Recognition of CheW by a designed minibinder

A surface of strands and loops poses a mixed chemical problem: a partner must cover nonpolar side chains while accommodating the charges and backbone groups among them. This site on the chemotaxis protein CheW from Bacillota set valines, isoleucines and prolines beside just such polar groups. Binding effects and structures alike were predicted by computation, with no experimental measurement.

Target sequence: MEASIFTKQFVIFKLDNEEYGIDILRVKEIKEMMSITRIPKAAHYVRGVINLRGEVIPVIDLRKRFNLDEGNEDDNTRIIIVSVDDIVVGLIADYSSEVVEISSNAIEEAPDGAGTVDRNYISGIGKVGERLIILLDVVKLITNPAA

Starting binder sequence: NRRRVRRLFRRISRRNRRNIQRAFRRQMRLFEFGHLAGMTLRELIRVIVREILGPAGFSEEFIEEMVDAIVDLLETEDEDDFLRIR

A model of the two together, with the target as the first chain:
Amino acid sequence: MEASIFTKQFVIFKLDNEEYGIDILRVKEIKEMMSITRIPKAAHYVRGVINLRGEVIPVIDLRKRFNLDEGNEDDNTRIIIVSVDDIVVGLIADYSSEVVEISSNAIEEAPDGAGTVDRNYISGIGKVGERLIILLDVVKLITNPAA
Amino acid sequence: NRRRVRRLFRRISRRNRRNIQRAFRRQMRLFEFGHLAGMTLRELIRVIVREILGPAGFSEEFIEEMVDAIVDLLETEDEDDFLRIR
Repeated sequence: MEASIFTKQFVIFKLDNEEYGIDILRVKEIKEMMSITRIPKAAHYVRGVINLRGEVIPVIDLRKRFNLDEGNEDDNTRIIIVSVDDIVVGLIADYSSEVVEISSNAIEEAPDGAGTVDRNYISGIGKVGERLIILLDVVKLITNPAA
Repeated sequence: NRRRVRRLFRRISRRNRRNIQRAFRRQMRLFEFGHLAGMTLRELIRVIVREILGPAGFSEEFIEEMVDAIVDLLETEDEDDFLRIR
């Protein structure tokens, strides 16, 4: 008798043609695009801050963070509000509307040989049918910004 | 130094004070991790204070007075002293 197989839930989002996942326990909410106040001297991938119900939250442009081409923002663009300890940031993504369960035995280590996303920020690759989902390590993304 | 910040905090709502302190704690962590590393501490505090007090109708003169008081406190005392001011 076996089975220490477990499932984890991930909020799914897109950047270009690739799907990414964030542990749902790290996600506070998902917002449509809203006014972002610029911070002119922050890191190039920090779009600025938003005021969400009186809370001032920095917003990271994930395309710039991952050195992807600039995309066009549209009605599908989302700000994913994530929390790590007492740190709260928003992440801009091309699209997000889905939560997916992924079995622990369907999660593999990210391969070597960097693609467009630094593997240091990837906790694994999840397989859901024929979909490959790049699982982000949000903790490292926030706490370890320099390579 | 704590006195000056406390005096200015009495001129704003309790909600605005808490929002400033919360934003400082959160953004200072990002500052320490390098996301905001091109900013000076004063510039960071100014963004926080202006984003909260500007929409509440406070003048730029008052905002800068608050910024000066907070920066002065943080340069002479620690962050916990600032975060505990009522």

The 86-residue binder met CheW through its second and third helices and the loop connecting them. Each round applied one or more edits to the running best, beginning with this design.

Round 1 made R26S in helix 2, and predicted binding was much stronger. The arginine had formed a salt bridge with target E55 and rested against target V88, whereas serine hydrogen-bonded to the V88 backbone. Binder Q27 also gained a hydrogen bond to the backbone of target V56, although some nearby packing was lost. The short side chain may have let the helix settle more favorably against the strands. The edit was carried forward.

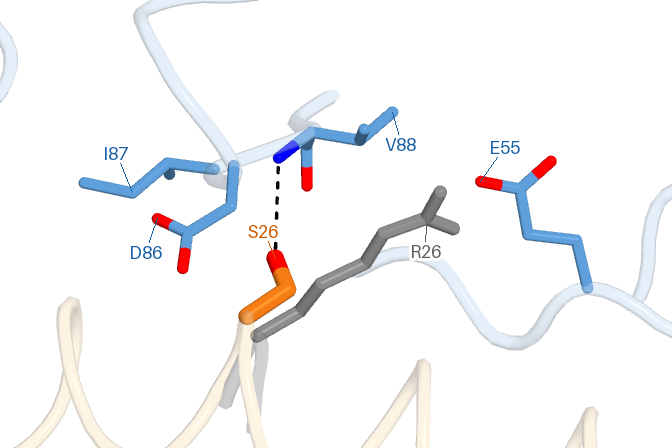
R26S beside target E55, D86, I87 and V88, with the old side chain gray, the new one orange and target residues blue. The close-ups each come from a single predicted structure, whose polar contacts are dashed; the text goes by what most predictions agree on, which may be fewer bonds.

Round 2 combined S26N with I52H in helix 3, and the modelled interface deteriorated sharply. Serine had bonded to the backbone of target V88, and isoleucine had touched target V56. The edited binder could not be placed reliably, so its contacts were unknown and neither edit could be singled out. Both were discarded.

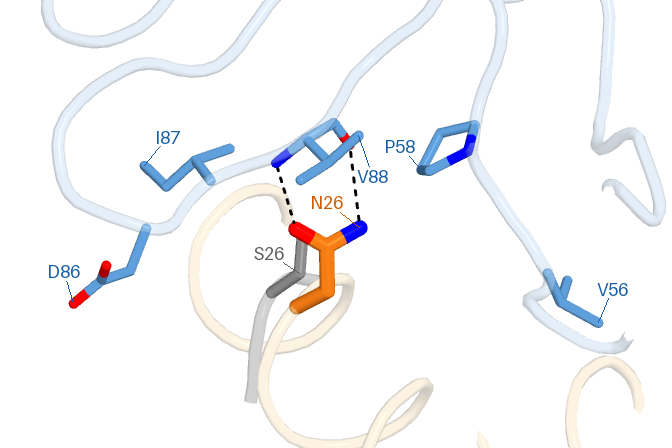
S26N with target V56, P58, D86, I87 and V88.

With R29L and L30F in helix 2, round 3 gave a weaker modelled interaction. Leucine 29 kept contact with target I87 but lost the salt bridge to D86. Phenylalanine 30 retained target P58, left I87 and reached V46, I60 and V89. The wider nonpolar contact apparently did not offset the lost charge pair or the added bulk, and the edits were dropped.

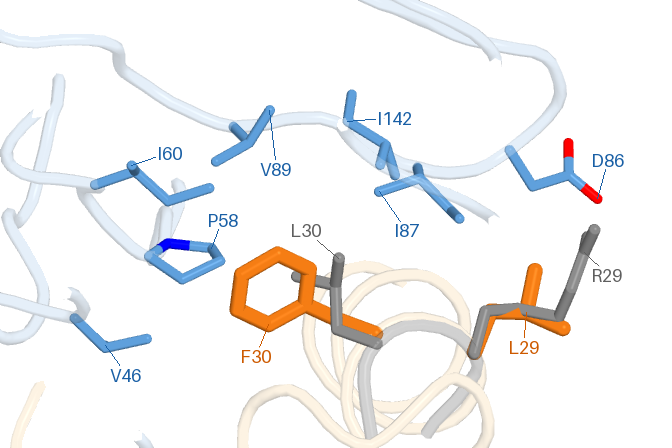
R29L and L30F among target V46, P58, I60, D86, I87 and V89.

Round 4 introduced H35Y and L36F in the connecting loop, and the modelled interface improved. Tyrosine preserved the histidine's hydrogen bonds to the backbone of target A43 and I142, and its packing with Y45, I142 and P145. It gave up a hydrogen bond to target Y45 but reached V46 and I60. Position 36 exchanged target V46 for A42 and P58. The larger rings probably covered this nonpolar patch more fully, though their contributions were not separated. Both joined the running best.

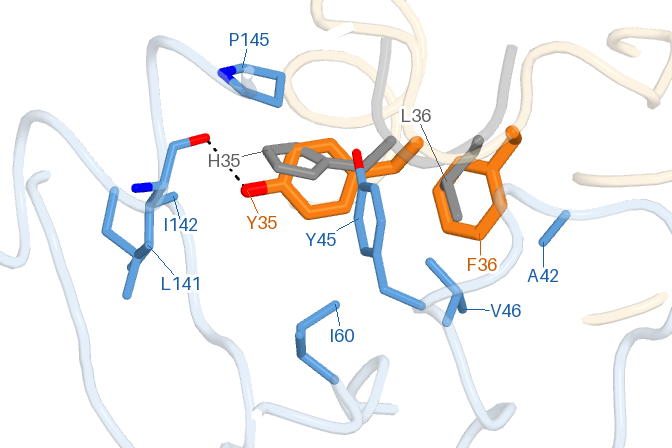
H35Y and L36F with target A42, Y45, V46, I60, I142 and P145.

I52G, in round 5, left predicted binding about the same and was not kept. Isoleucine had lain against target V56, while glycine only grazed N51 and V56. Either the side chain contributed little, or new contacts elsewhere compensated, among them a salt bridge from binder R22 to target E55.

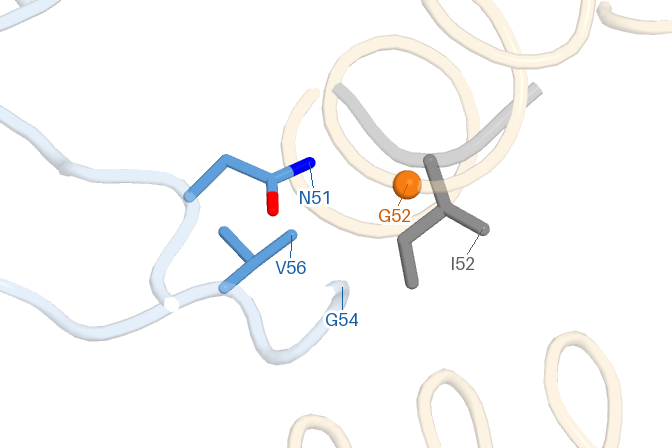
I52G near target N51, G54 and V56.

In round 6, R29W made the modelled interaction weaker and was set aside. Arginine and tryptophan both leaned on target I87, and binder S26 gained a hydrogen bond to the backbone of target D86. These contacts did not explain the decline.

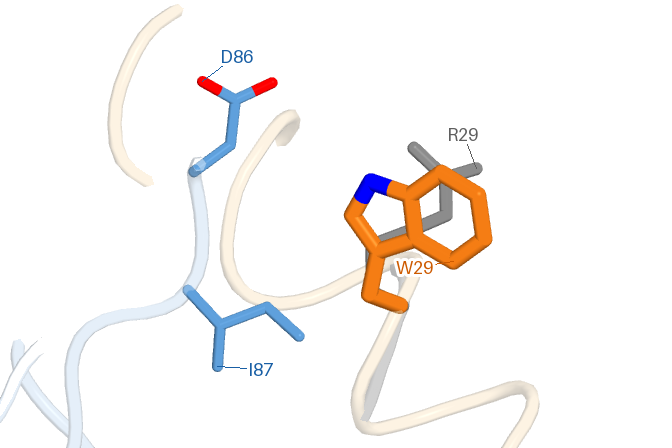
R29W beside target D86 and I87.

Round 7 placed Q27F in helix 2, and predicted binding became stronger. Glutamine had touched target P58 and hydrogen-bonded to the V56 backbone. Phenylalanine instead spread across target V49, V56, I57 and P58. Covering this hydrophobic strand surface seemed to outweigh the loss of that bond and of a backbone bond between binder G38 and target K41. The edit was retained.

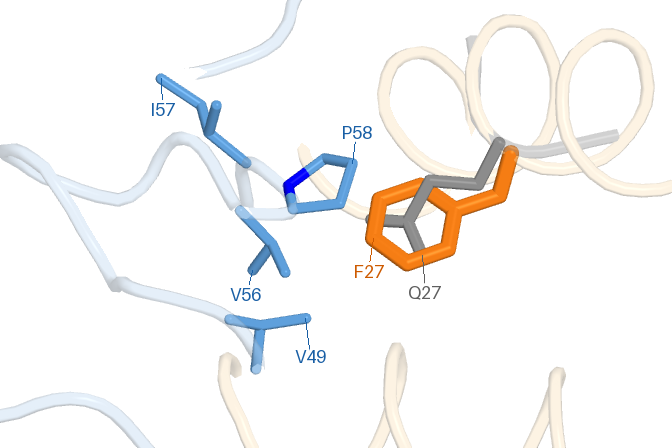
Q27F against target V49, V56, I57 and P58.

After N1P in round 8, the modelled interface was essentially unchanged. Neither residue made lasting contact with CheW from the binder's amino terminus, and the running best stood.

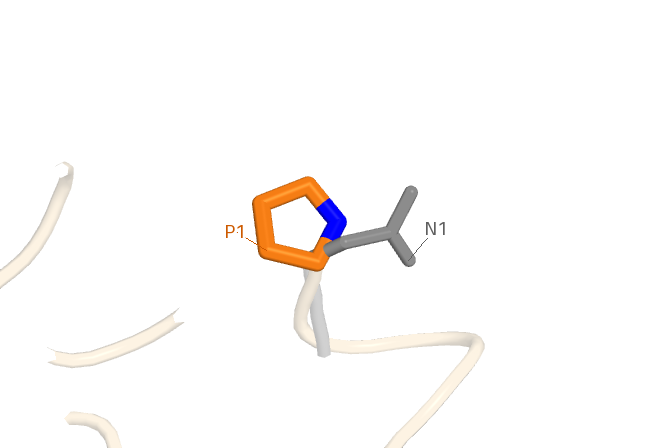
N1P, with no target residue close enough to be drawn.

Round 9 tested Y35I, and the modelled interface deteriorated. Isoleucine kept the backbone bond to target A43 and contact with P145, but lost Y45, V46, I60 and I142. Binder F36 also parted from target A42. A short, branched side chain evidently could not span the patch as the ring had, so tyrosine stayed.

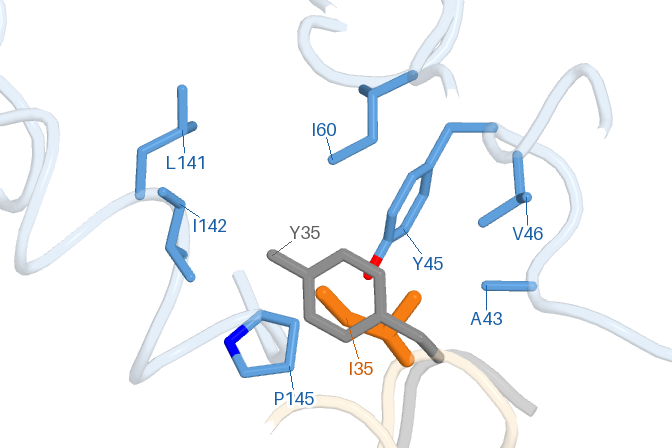
Y35I with target A43, Y45, V46, I60, I142 and P145.

Y35L and the helix 3 edit E43D came together in round 10, with weaker predicted binding. Leucine held target A43, Y45, V46 and I60 but lost I142 and P145. Aspartate kept the salt bridge to target K41 without the glutamate's packing. The reduced reach at position 35 was a plausible cause, though this round did not isolate it. Neither edit was kept.

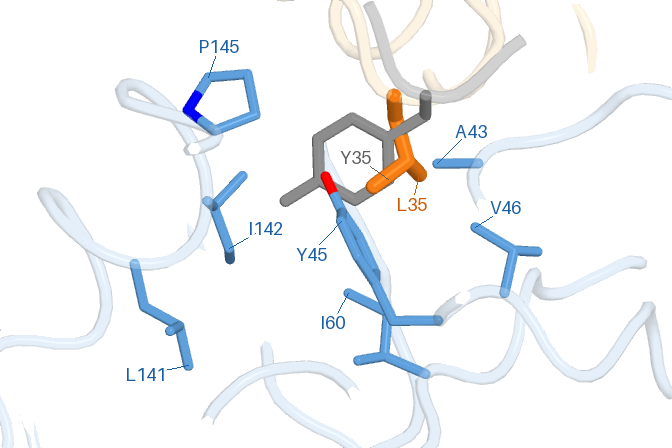
Y35L with target A43, Y45, V46, I60, I142 and P145.

Round 11 paired M39R in the loop with E51D in helix 3, and the modelled interaction got much weaker. Methionine had lain across target I39, K41 and A42; arginine kept only K41 of these, while touching P40 and bonding to its backbone. Shortening the acid at position 51 removed a hydrogen bond to target T37 and packing with V49 and N51. Binder E43 also lost its salt bridge, and binder V47 its contact with target I39. Either edit could have unsettled this region, and both were rejected.

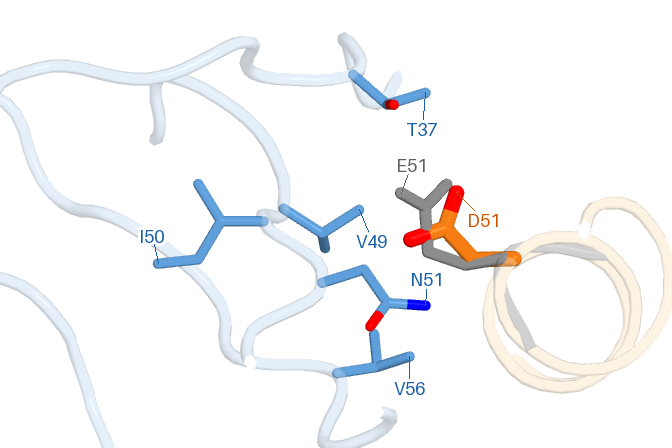
E51D near target T37, V49, N51 and V56.

In round 12, F27L with Y35Q weakened predicted binding. Leucine retained only target P58 from the phenylalanine's contacts. Glutamine hydrogen-bonded to target Y45 and the backbone of L141 and I142, but lost the A43 bond and most of the tyrosine's packing. New polar bonds appeared to be a poor exchange for the two rings, which remained in the running best.

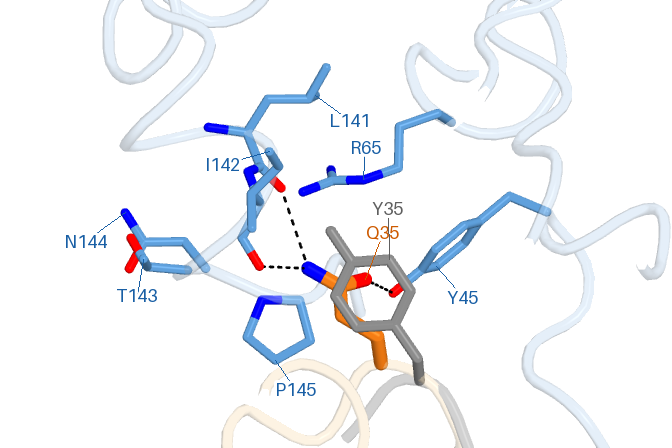
Y35Q with target Y45, L141, I142 and P145.

Round 13 brought R15W in helix 2 together with I52F, and the modelled interface deteriorated greatly. Tryptophan replaced a hydrogen bond to the backbone of target R53 with packing against G54. Phenylalanine touched target G54 as well as V56, and binder E51 lost its hold on target N51. Two bulky rings may have crowded this small target loop, but their separate effects were unknown. The pair was discarded.

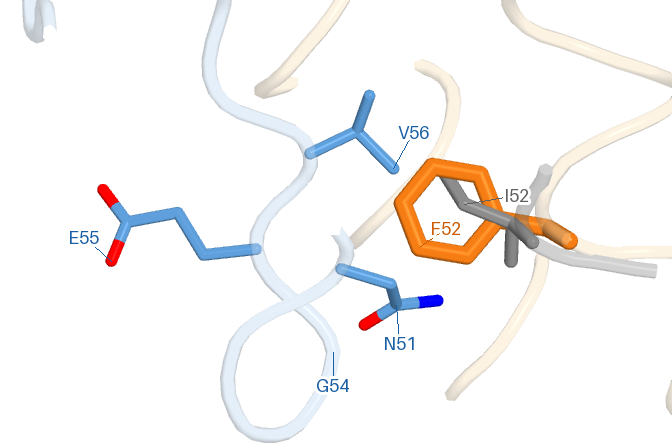
I52F beside target N51, G54, E55 and V56.

When round 14 combined R25A and F27L in helix 2, the modelled interaction got weaker. Alanine lost the arginine's contact with target D86, and leucine again reached P58 but not V49, V56 or I57. This was consistent with a preference for a ring at position 27, although the loss at position 25 could also have mattered. Neither edit went forward.

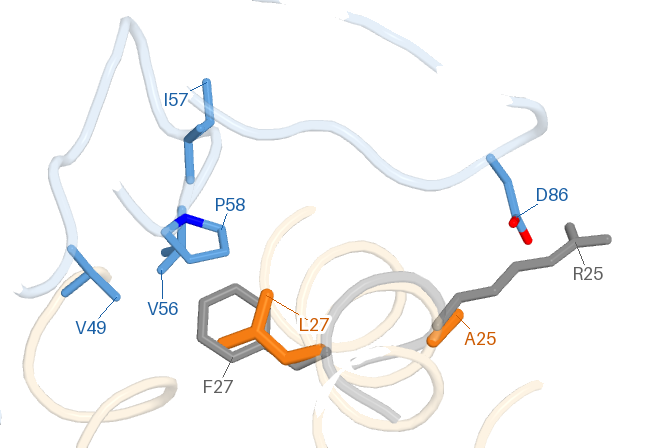
R25A and F27L with target V49, V56, I57, P58 and D86.

Round 15 made F33I in helix 2 and M39L in the loop, and predicted binding held about level. Isoleucine lost target I87 but kept T143 and P145, while leucine reproduced the methionine's contacts with target I39, K41 and A42. These nonpolar replacements seemed adequate as a pair, but were not adopted.

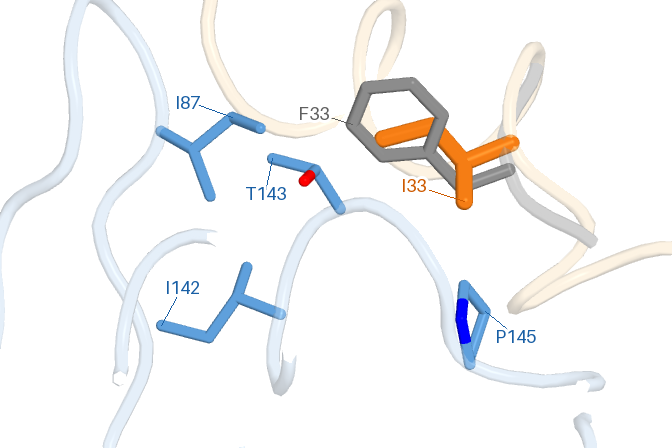
F33I near target I87, I142, T143 and P145.

R17A, in round 16, made no appreciable difference to the modelled interaction. Although it sat on helix 2, position 17 had no persistent contact with CheW as either residue, and arginine stayed.

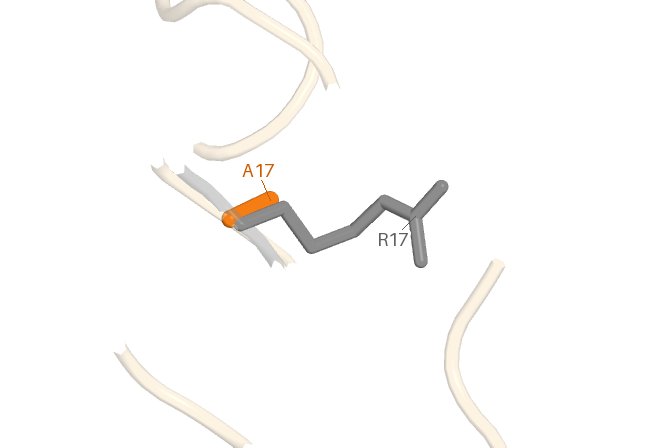
R17A, with no target residue near enough to be shown.

With the loop edit G34V in round 17, the modelled interface deteriorated. Glycine had only brushed target A43, and valine brushed A43 and P145, so the contacts offered little explanation. The loop may have needed a backbone conformation more accessible to glycine, which was retained.

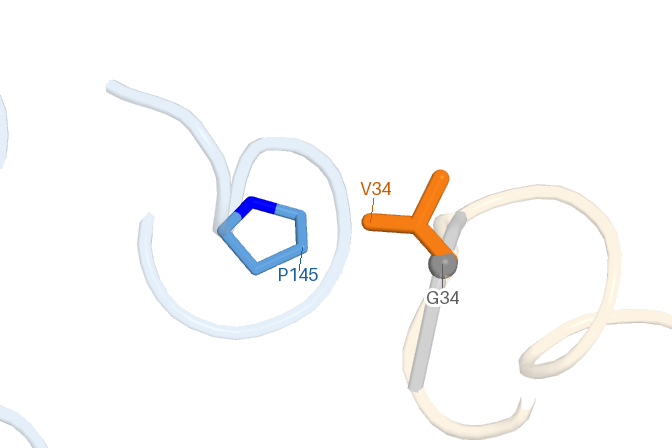
G34V beside target P145.

Round 18 tried E43D alone, and predicted binding was about as before. Aspartate lost both the packing and the salt bridge with target K41, while binder G38 regained its backbone bond to that residue. The edit was not kept, but its neutrality suggested that Y35L had been the main liability in round 10.

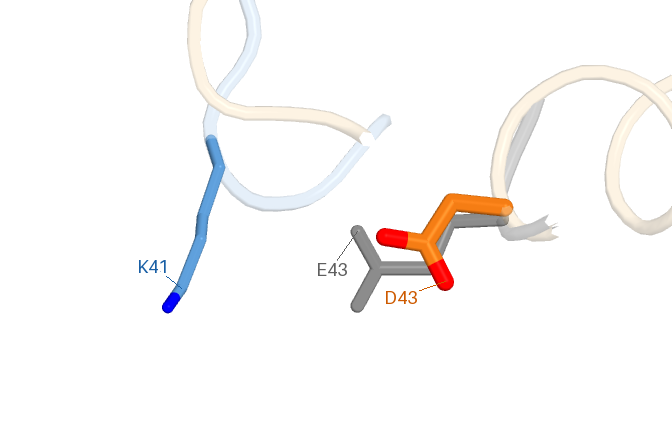
E43D beside target K41.

Round 19 joined R29W to M39G, and the modelled interaction became weaker. Tryptophan again maintained contact with target I87. Glycine lost target I39 and A42 and scarcely reached K41, while binder F36 replaced binder V47 against target I39. Because R29W had been unfavorable alone, the cost of M39G remained uncertain. Both edits were dropped.

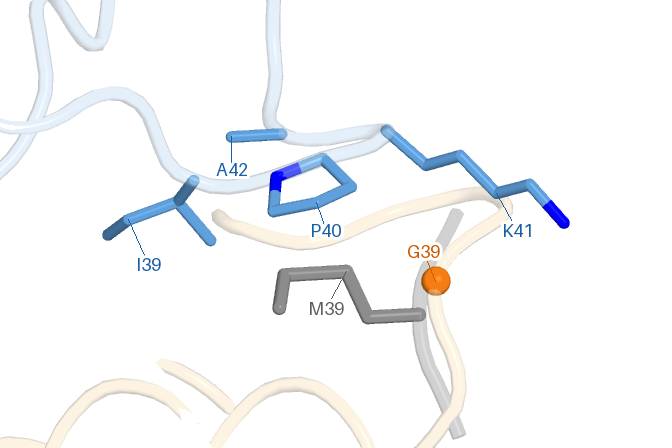
M39G with target I39, P40, K41 and A42.

The best design overall was the one reached in round 7, carrying R26S, Q27F, H35Y and L36F. Its predicted binding was much stronger than that of the starting design, and its interface was modelled with confidence.

Final binder sequence: NRRRVRRLFRRISRRNRRNIQRAFRSFMRLFEFGYFAGMTLRELIRVIVREILGPAGFSEEFIEEMVDAIVDLLETEDEDDFLRIR

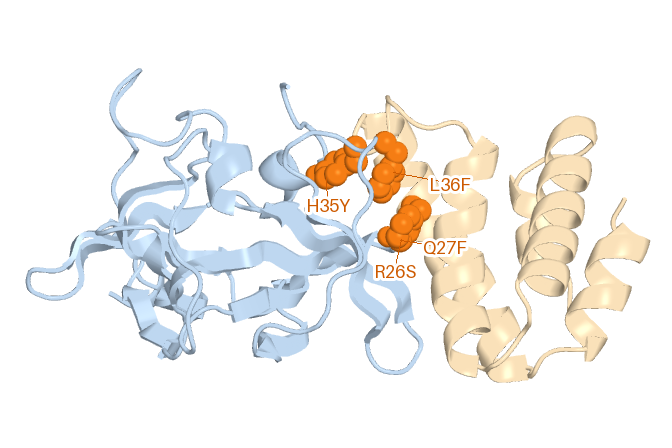
The whole final complex, with CheW pale blue, the binder pale orange and side chains that differ from the start as orange spheres.

The predictions favored a binder that laid aromatic rings on CheW's nonpolar patches and hydrogen-bonded to the backbone beside them. On helix 2, this meant a small serine at position 26 for the backbone of target V88, and phenylalanine at 27 over target V49 and V56 to P58. In the loop, it meant tyrosine at 35, accompanied by phenylalanine at 36, with the tyrosine spanning target Y45, V46, I60, I142 and P145. Glycine at 34 and arginine at 29 were also preferred. Less directly, paired edits supported methionine or leucine at 39 and a glutamate at 51 long enough to reach target T37.

Binder positions 1, 17 and 43 tolerated the substitutions tried, as 52 tolerated glycine. The predictions disfavored nonaromatic replacements at 35, valine at 34 and hydrophobic replacements at 29. In combination with other edits, they also disfavored leucine at 27, arginine at 39 and rings at 15 or 52. Added bulk appeared to help only where CheW offered a nonpolar surface with room to receive it.